Target, a WXG100 family type VII secretion target from Nocardia: MLYDPAKILALISDLESYQSAITAERTNADDASKKLLSQAWQSGDSGASVAFQQKHKTLMDDMDGLLAVLGKGITNVRGALEKAQATDQHVADDFVW

Starting design, a 63-residue minibinder: LYEAILKSDNPEEALKALDLYKRIVRKIFRIFAKILKKLFRSMGIDADKEIDSYFDRMEKEQF

Here is the predicted structure of the unmutated complex.
Amino acid sequence: MLYDPAKILALISDLESYQSAITAERTNADDASKKLLSQAWQSGDSGASVAFQQKHKTLMDDMDGLLAVLGKGITNVRGALEKAQATDQHVADDFVW
Amino acid sequence: LYEAILKSDNPEEALKALDLYKRIVRKIFRIFAKILKKLFRSMGIDADKEIDSYFDRMEKEQF
């Protein structure tokens, strides 16, 4: 893969935009699930209510895991880019470990 | 699930909330699909159809 700081920065920006959009929609999905539960089963749970809650929780947990991996990946790629650029400009012998 | 909602305390508002929930989940899957397509294309792999098929199946299995 050719090293191109502009292309890497564009990728990071796109991934950050996707991360933000998913985070917002996760909140919206959680709110919609609460509305569904409150409207359908105002006084308590049923078998269907419990099944839906389990599916929703699993989906949100999986999404949170994927968002964490995405965020860590973005941070790692950004950090690697910054180190490469700093190495081109500065002596980095202070941090040889 | 639809059948249980139709027998519920407030089926009209519950169905609206379910429909909104389904649209939001579909949007989330589409965003993840875009992320995966971008990653594979950066490796020189065109997996657009396979990724779309995977998330279409996931969508169907949720509802």

The site ran along the target's helices and onto the loop around its Q42. The binder's second helix supplied most of the interface, laying Y21, I28 and F32 against a largely nonpolar strip that included target I22, A29, F52 and M63. All structures and binding outcomes here were computed, and none was measured.

The first candidate was E13->K, and it was predicted to bind about as tightly as the starting design. Near the beginning of the binder's second helix, glutamate and lysine both rested against target Q39, a neutral neighbour that probably had little preference for either charge. The starting sequence remained the working design.

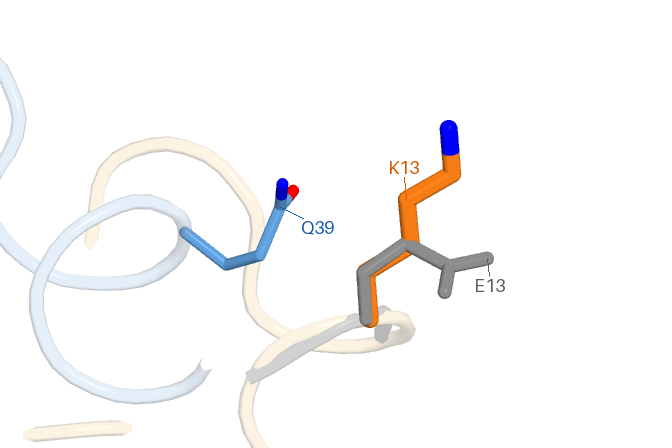
E13->K beside target Q39, with the old side chain in gray, the new one in orange and the target residue in blue. Dashes in these pictures mark polar contacts in a single prediction; the discussion ignores those that don't recur across predictions.

For Y21->H, the predicted binding outlook was negative. The binder's tyrosine had touched target A29, A32, S33, F52 and H56, and hydrogen-bonded to H56. Histidine kept that bond but packed only against A29 and F52, and binder F29 and F32 lost target L59 and M63, respectively. The hydrogen bond apparently could not replace the larger ring's coverage, and tyrosine stayed.

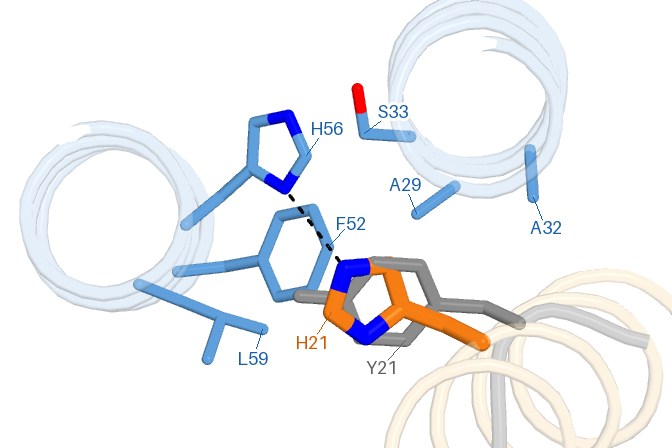
Y21->H among target A29, A32, S33, F52, H56 and L59.

With I24->Y + K34->F, the binder was expected to hold the target much as before. On the second helix, the new tyrosine traded target E25 for A32, while the phenylalanine lay against target Y18 as the lysine had. Binder I28 gained target R26, but binder K27 lost its salt bridge to target E25. Gains and losses may have cancelled, and neither mutation was kept.

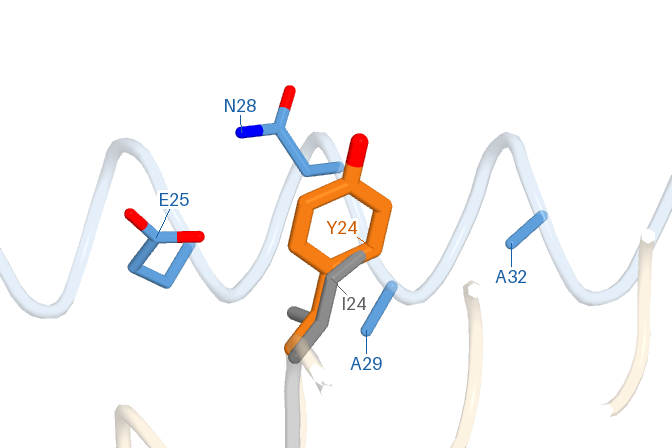
I24->Y with target E25, N28, A29 and A32.

Between A14->I and the working design, the predicted advantage went to the working design. Alanine, early in the second helix, sat against target Q39 and A40, whereas isoleucine met target L36 and A40. In the adjoining binder loop, S8 lost its packing on target A40 and D9 its backbone hydrogen bond to that residue. The branched side chain probably wedged the chains apart, and it was dropped.

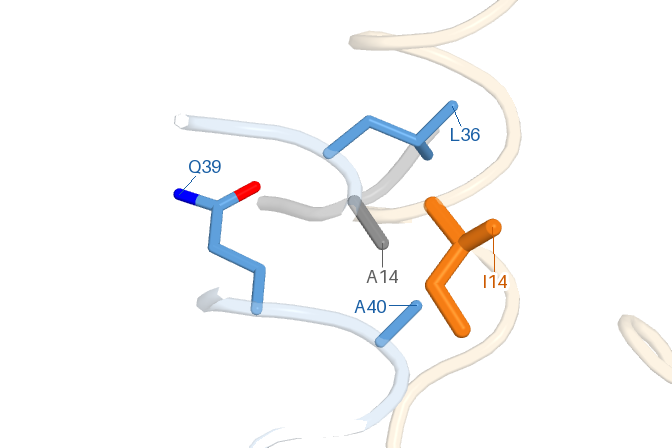
A14->I next to target L36, Q39 and A40.

I35->A strengthened predicted binding and entered the working design. Isoleucine, further along the second helix, had packed only on target Y18, while alanine also reached target L70. Binder F32 gained target L67, and binder L39 gained target L15 and G73. Removing bulk seems to have let this part of the helix settle closer.

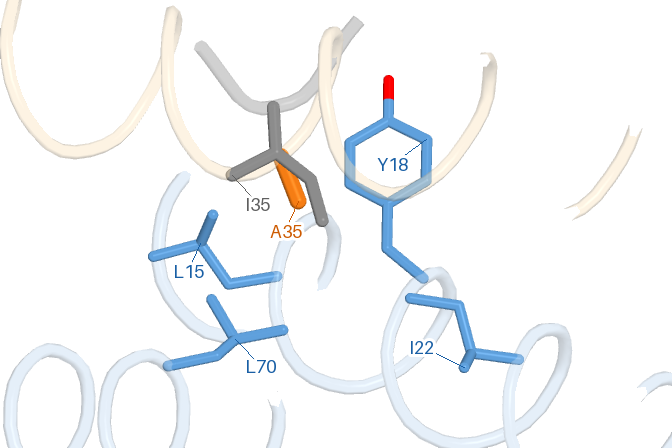
I35->A among target L15, Y18, I22 and L70.

The next candidate, M58->R, was modelled as about as tight a binder as the working design. Methionine on the third helix had only grazed target L59 and D62. Arginine packed against the leucine and formed a salt bridge with the aspartate, though binder Y54 lost target L66. Pairing charges costs them some hydration, which may have limited the return, and methionine was retained.

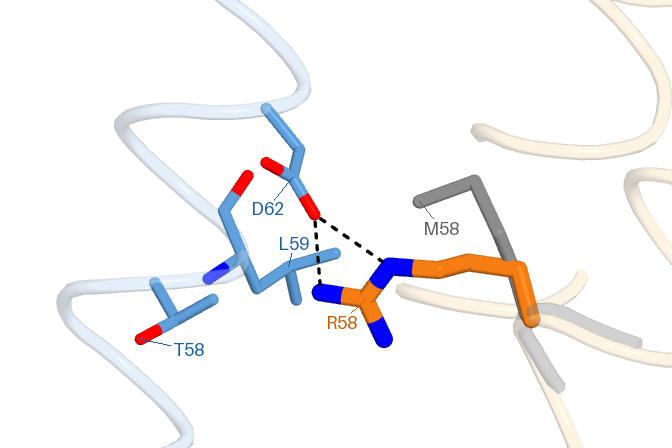
M58->R near target T58, L59 and D62.

The computed outlook for F32->P was strongly negative. Phenylalanine had packed against target I22, M63, L66 and L67, and with proline the binder could not be placed reliably on the target. Proline removes the ring and cannot donate a backbone hydrogen bond, so it probably disturbed both the interface and the second helix. It was set aside.

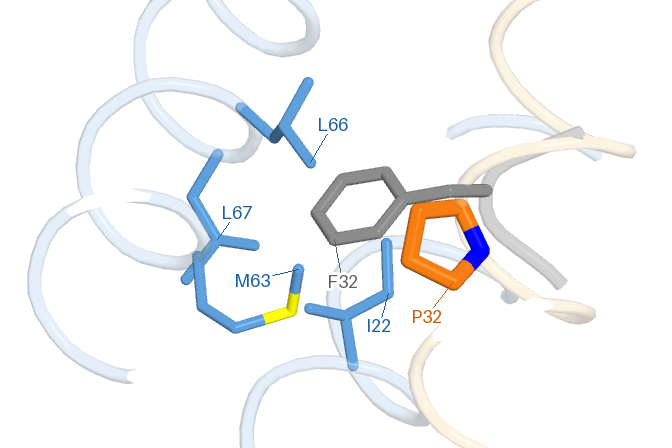
F32->P with target I22, M63, L66 and L67.

With A35->G, predicted binding stayed about where it was. Glycine only brushed target Y18 and L70, where alanine had packed, but binder F32 and L36 picked up target L70, and binder K38 hydrogen-bonded to target Y18. Some packing on target L11 and L15 was lost. Leaving room seemed to matter more here than the residue's own contacts. Alanine remained.

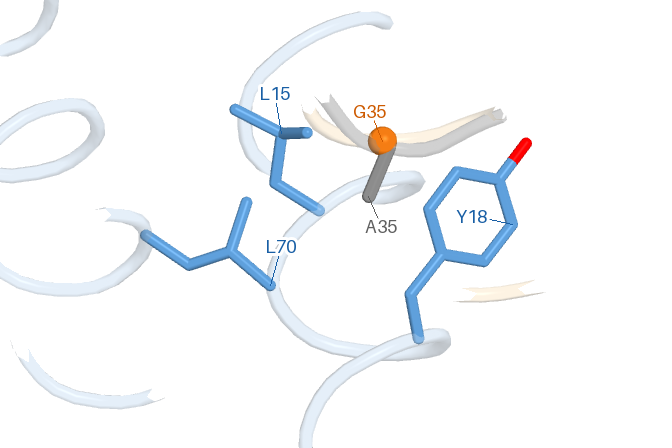
A35->G beside target L15, Y18 and L70.

Set against the working design, I31->L had the predicted advantage and was carried forward. In the middle of the second helix, leucine kept isoleucine's contacts with target Y18 and I22 and added A21, which isoleucine had touched in the starting design but no longer did. The side chains are isomers, so the gain probably came from shape, with leucine branching further from the backbone.

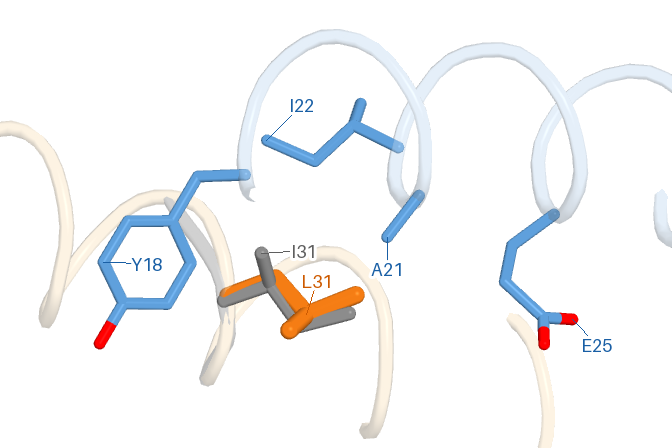
I31->L facing target Y18, A21, I22 and E25.

L39->G weakened binding in the prediction. Late in the second helix, leucine had covered target L15 and G73, while glycine made no lasting contact. The loss of nonpolar packing was a likely cause, perhaps compounded by glycine's tendency to loosen a helix. Leucine stayed.

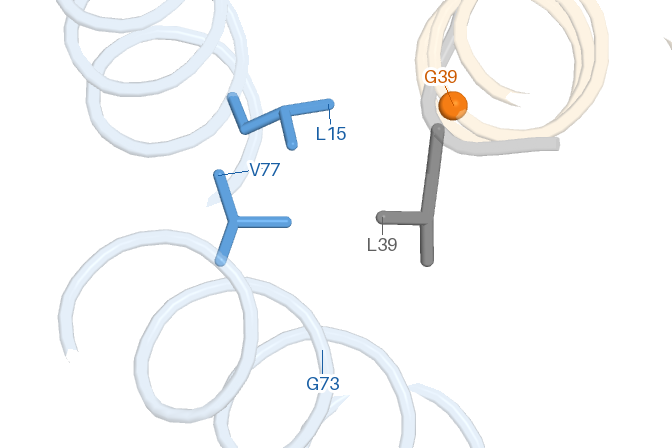
L39->G near target L15, G73 and V77.

The candidate L18->Y + L36->F was predicted to bind more tightly and became the working design. Both positions lay on the second helix. Binder Y18 packed on target L36, as the leucine before it had. Binder L36 had only skimmed target V69, whereas phenylalanine lay against target L66, V69 and L70. Filling that nonpolar patch plausibly helped, but the mutations came together and neither could take the credit alone.

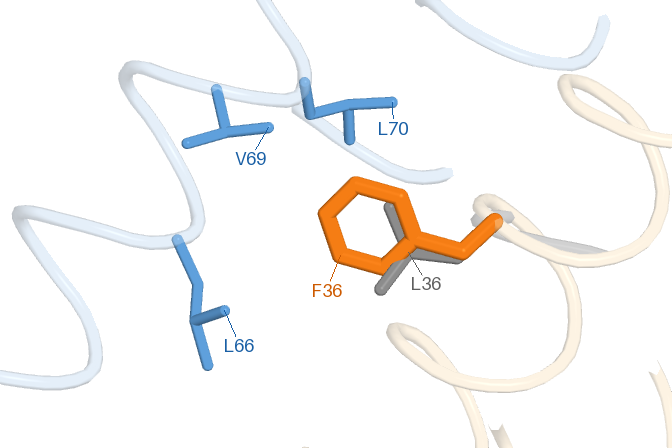
Binder L36->F against target L66, V69 and L70.

For F36->W, the modelled binding outlook was far poorer. Tryptophan kept target V69 and L70 but lost L66. Its larger ring may not have fitted where phenylalanine did, although the contacts only partly explained so large a drop. Phenylalanine was kept.

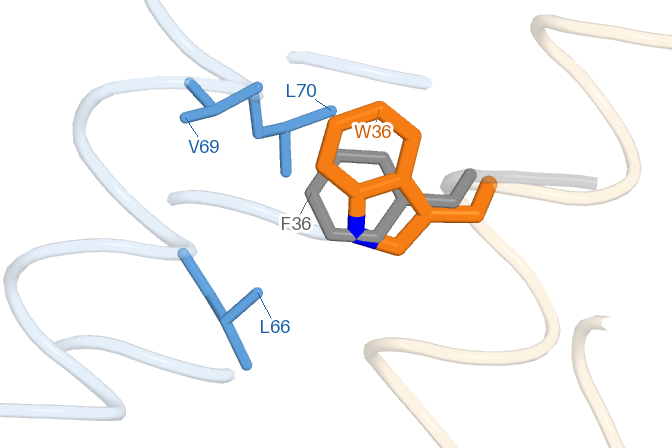
F36->W with target L66, V69 and L70.

With K27->R, the binder was expected to bind much as it had. From the middle of the second helix, either positive side chain packed against target E25 and formed a salt bridge with it. Arginine appeared to do the same job as lysine, and the working design was unchanged.

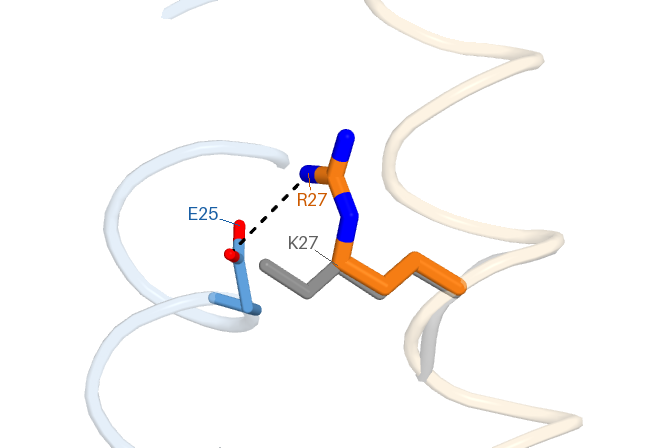
K27->R beside target E25.

E61->D against the working design was a predicted tie. Near the end of the binder's third helix, both residues made a backbone hydrogen bond to target K55. Shortening a side chain should matter little to a bond made through the main chain, and glutamate was retained.

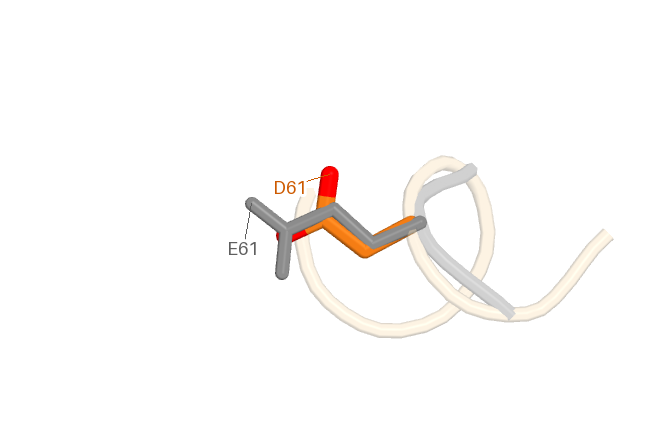
E61->D, with no target residue close enough to be drawn.

N10->H + I28->H greatly weakened predicted binding. In the binder's loop, H10 kept the backbone hydrogen bond with target Q39 but lost the additional one asparagine had made. On the second helix, I28 had packed on target E25 and M63; histidine also touched target I22 and R26 and hydrogen-bonded to their backbone. Burying a polar ring may have cost more than those contacts repaid, though the two mutations were not separated. Both were discarded.

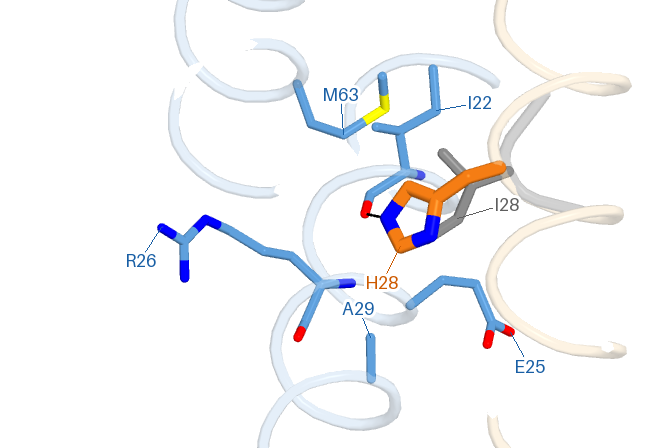
I28->H among target I22, E25, R26, A29 and M63.

Y18->F in the binder gave a candidate predicted to bind more loosely than the working design. Both rings packed on target L36, and the contact that disappeared was distant, a backbone hydrogen bond from binder Q62 to target K55. The hydroxyl seemed to matter, but the local contacts did not show why. Tyrosine stayed.

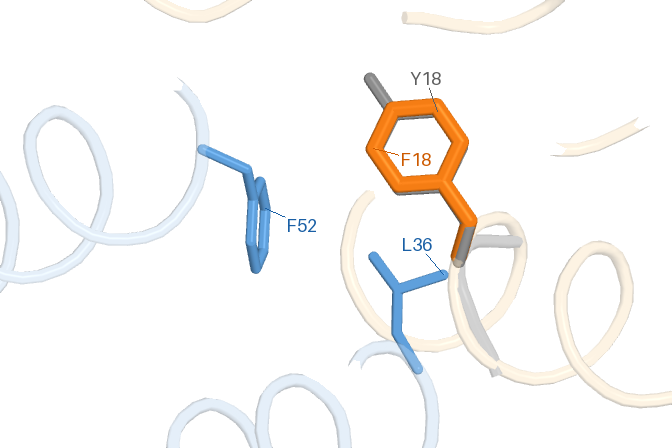
Binder Y18->F near target L36 and F52.

The predicted outlook for F32->W was sharply negative. Tryptophan still met target I22, M63 and L66 but lost L67, and on the binder's third helix Y54 and Q62 lost their contacts with target L66 and K55, respectively. The bigger ring probably crowded a space suited to phenylalanine, and it was not adopted.

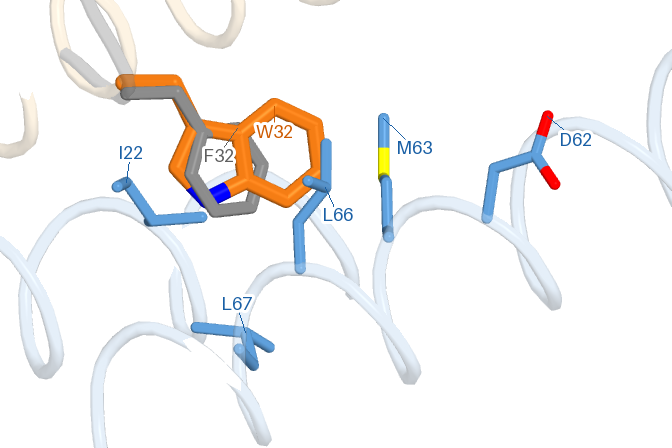
F32->W among target I22, D62, M63, L66 and L67.

With I28->K + L31->E, the binder was expected to bind far less avidly. Binder I28 had lain against target E25 and M63, and binder L31 against target Y18, A21 and I22. The charged variant yielded no dependable bound arrangement. Placing charges on this mostly nonpolar surface was the likely problem, though neither mutation could be blamed alone, and neither was kept.

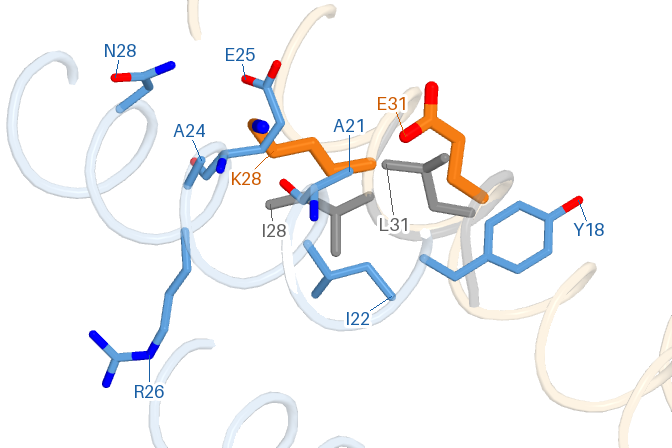
I28->K + L31->E laid onto the working design's pose, near target Y18, A21, I22, E25 and R26.

The best design carried I35->A + I31->L + L18->Y + L36->F and was predicted to bind far better than the start, with a confidently modelled interface: LYEAILKSDNPEEALKAYDLYKRIVRKIFRLFAKAFKKLFRSMGIDADKEIDSYFDRMEKEQF

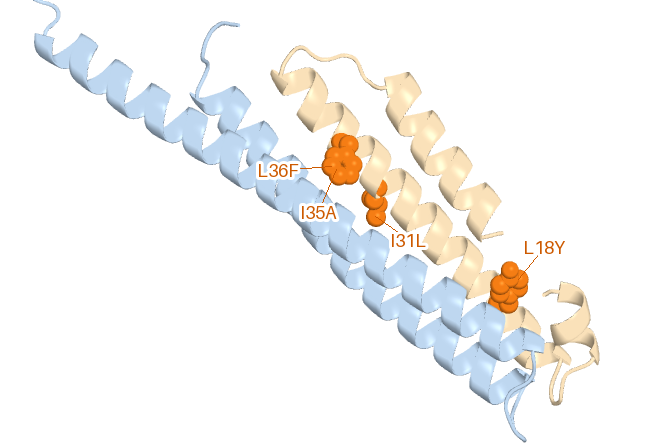
The whole final complex, with the target in pale blue, the binder in pale orange and side chains that differ from the start as orange spheres.

For this target, the predictions favored a long binder helix with a closely fitted, mostly nonpolar face. On the binder, that meant tyrosine at 21 for broad packing and a hydrogen bond to target H56, and aliphatic side chains at 28, 31 and 39, with leucine preferred to isoleucine at 31. Phenylalanine suited 32 and 36, facing the target's stretch from M63 to L70, and tyrosine did better than phenylalanine at 18. Small residues were favored where the chains came close: alanine at binder position 14, and alanine or glycine at 35.

The predictions disfavored tryptophan at binder positions 32 and 36, proline at 32, histidine at 21, isoleucine at 14 or 35, glycine at 39, and the paired mutations that put polar or charged residues at 28 and 31. The charged substitutions at 13, 27, 58 and 61 made little difference. Predicted affinity responded chiefly to how well each side chain on the packing face fitted its space.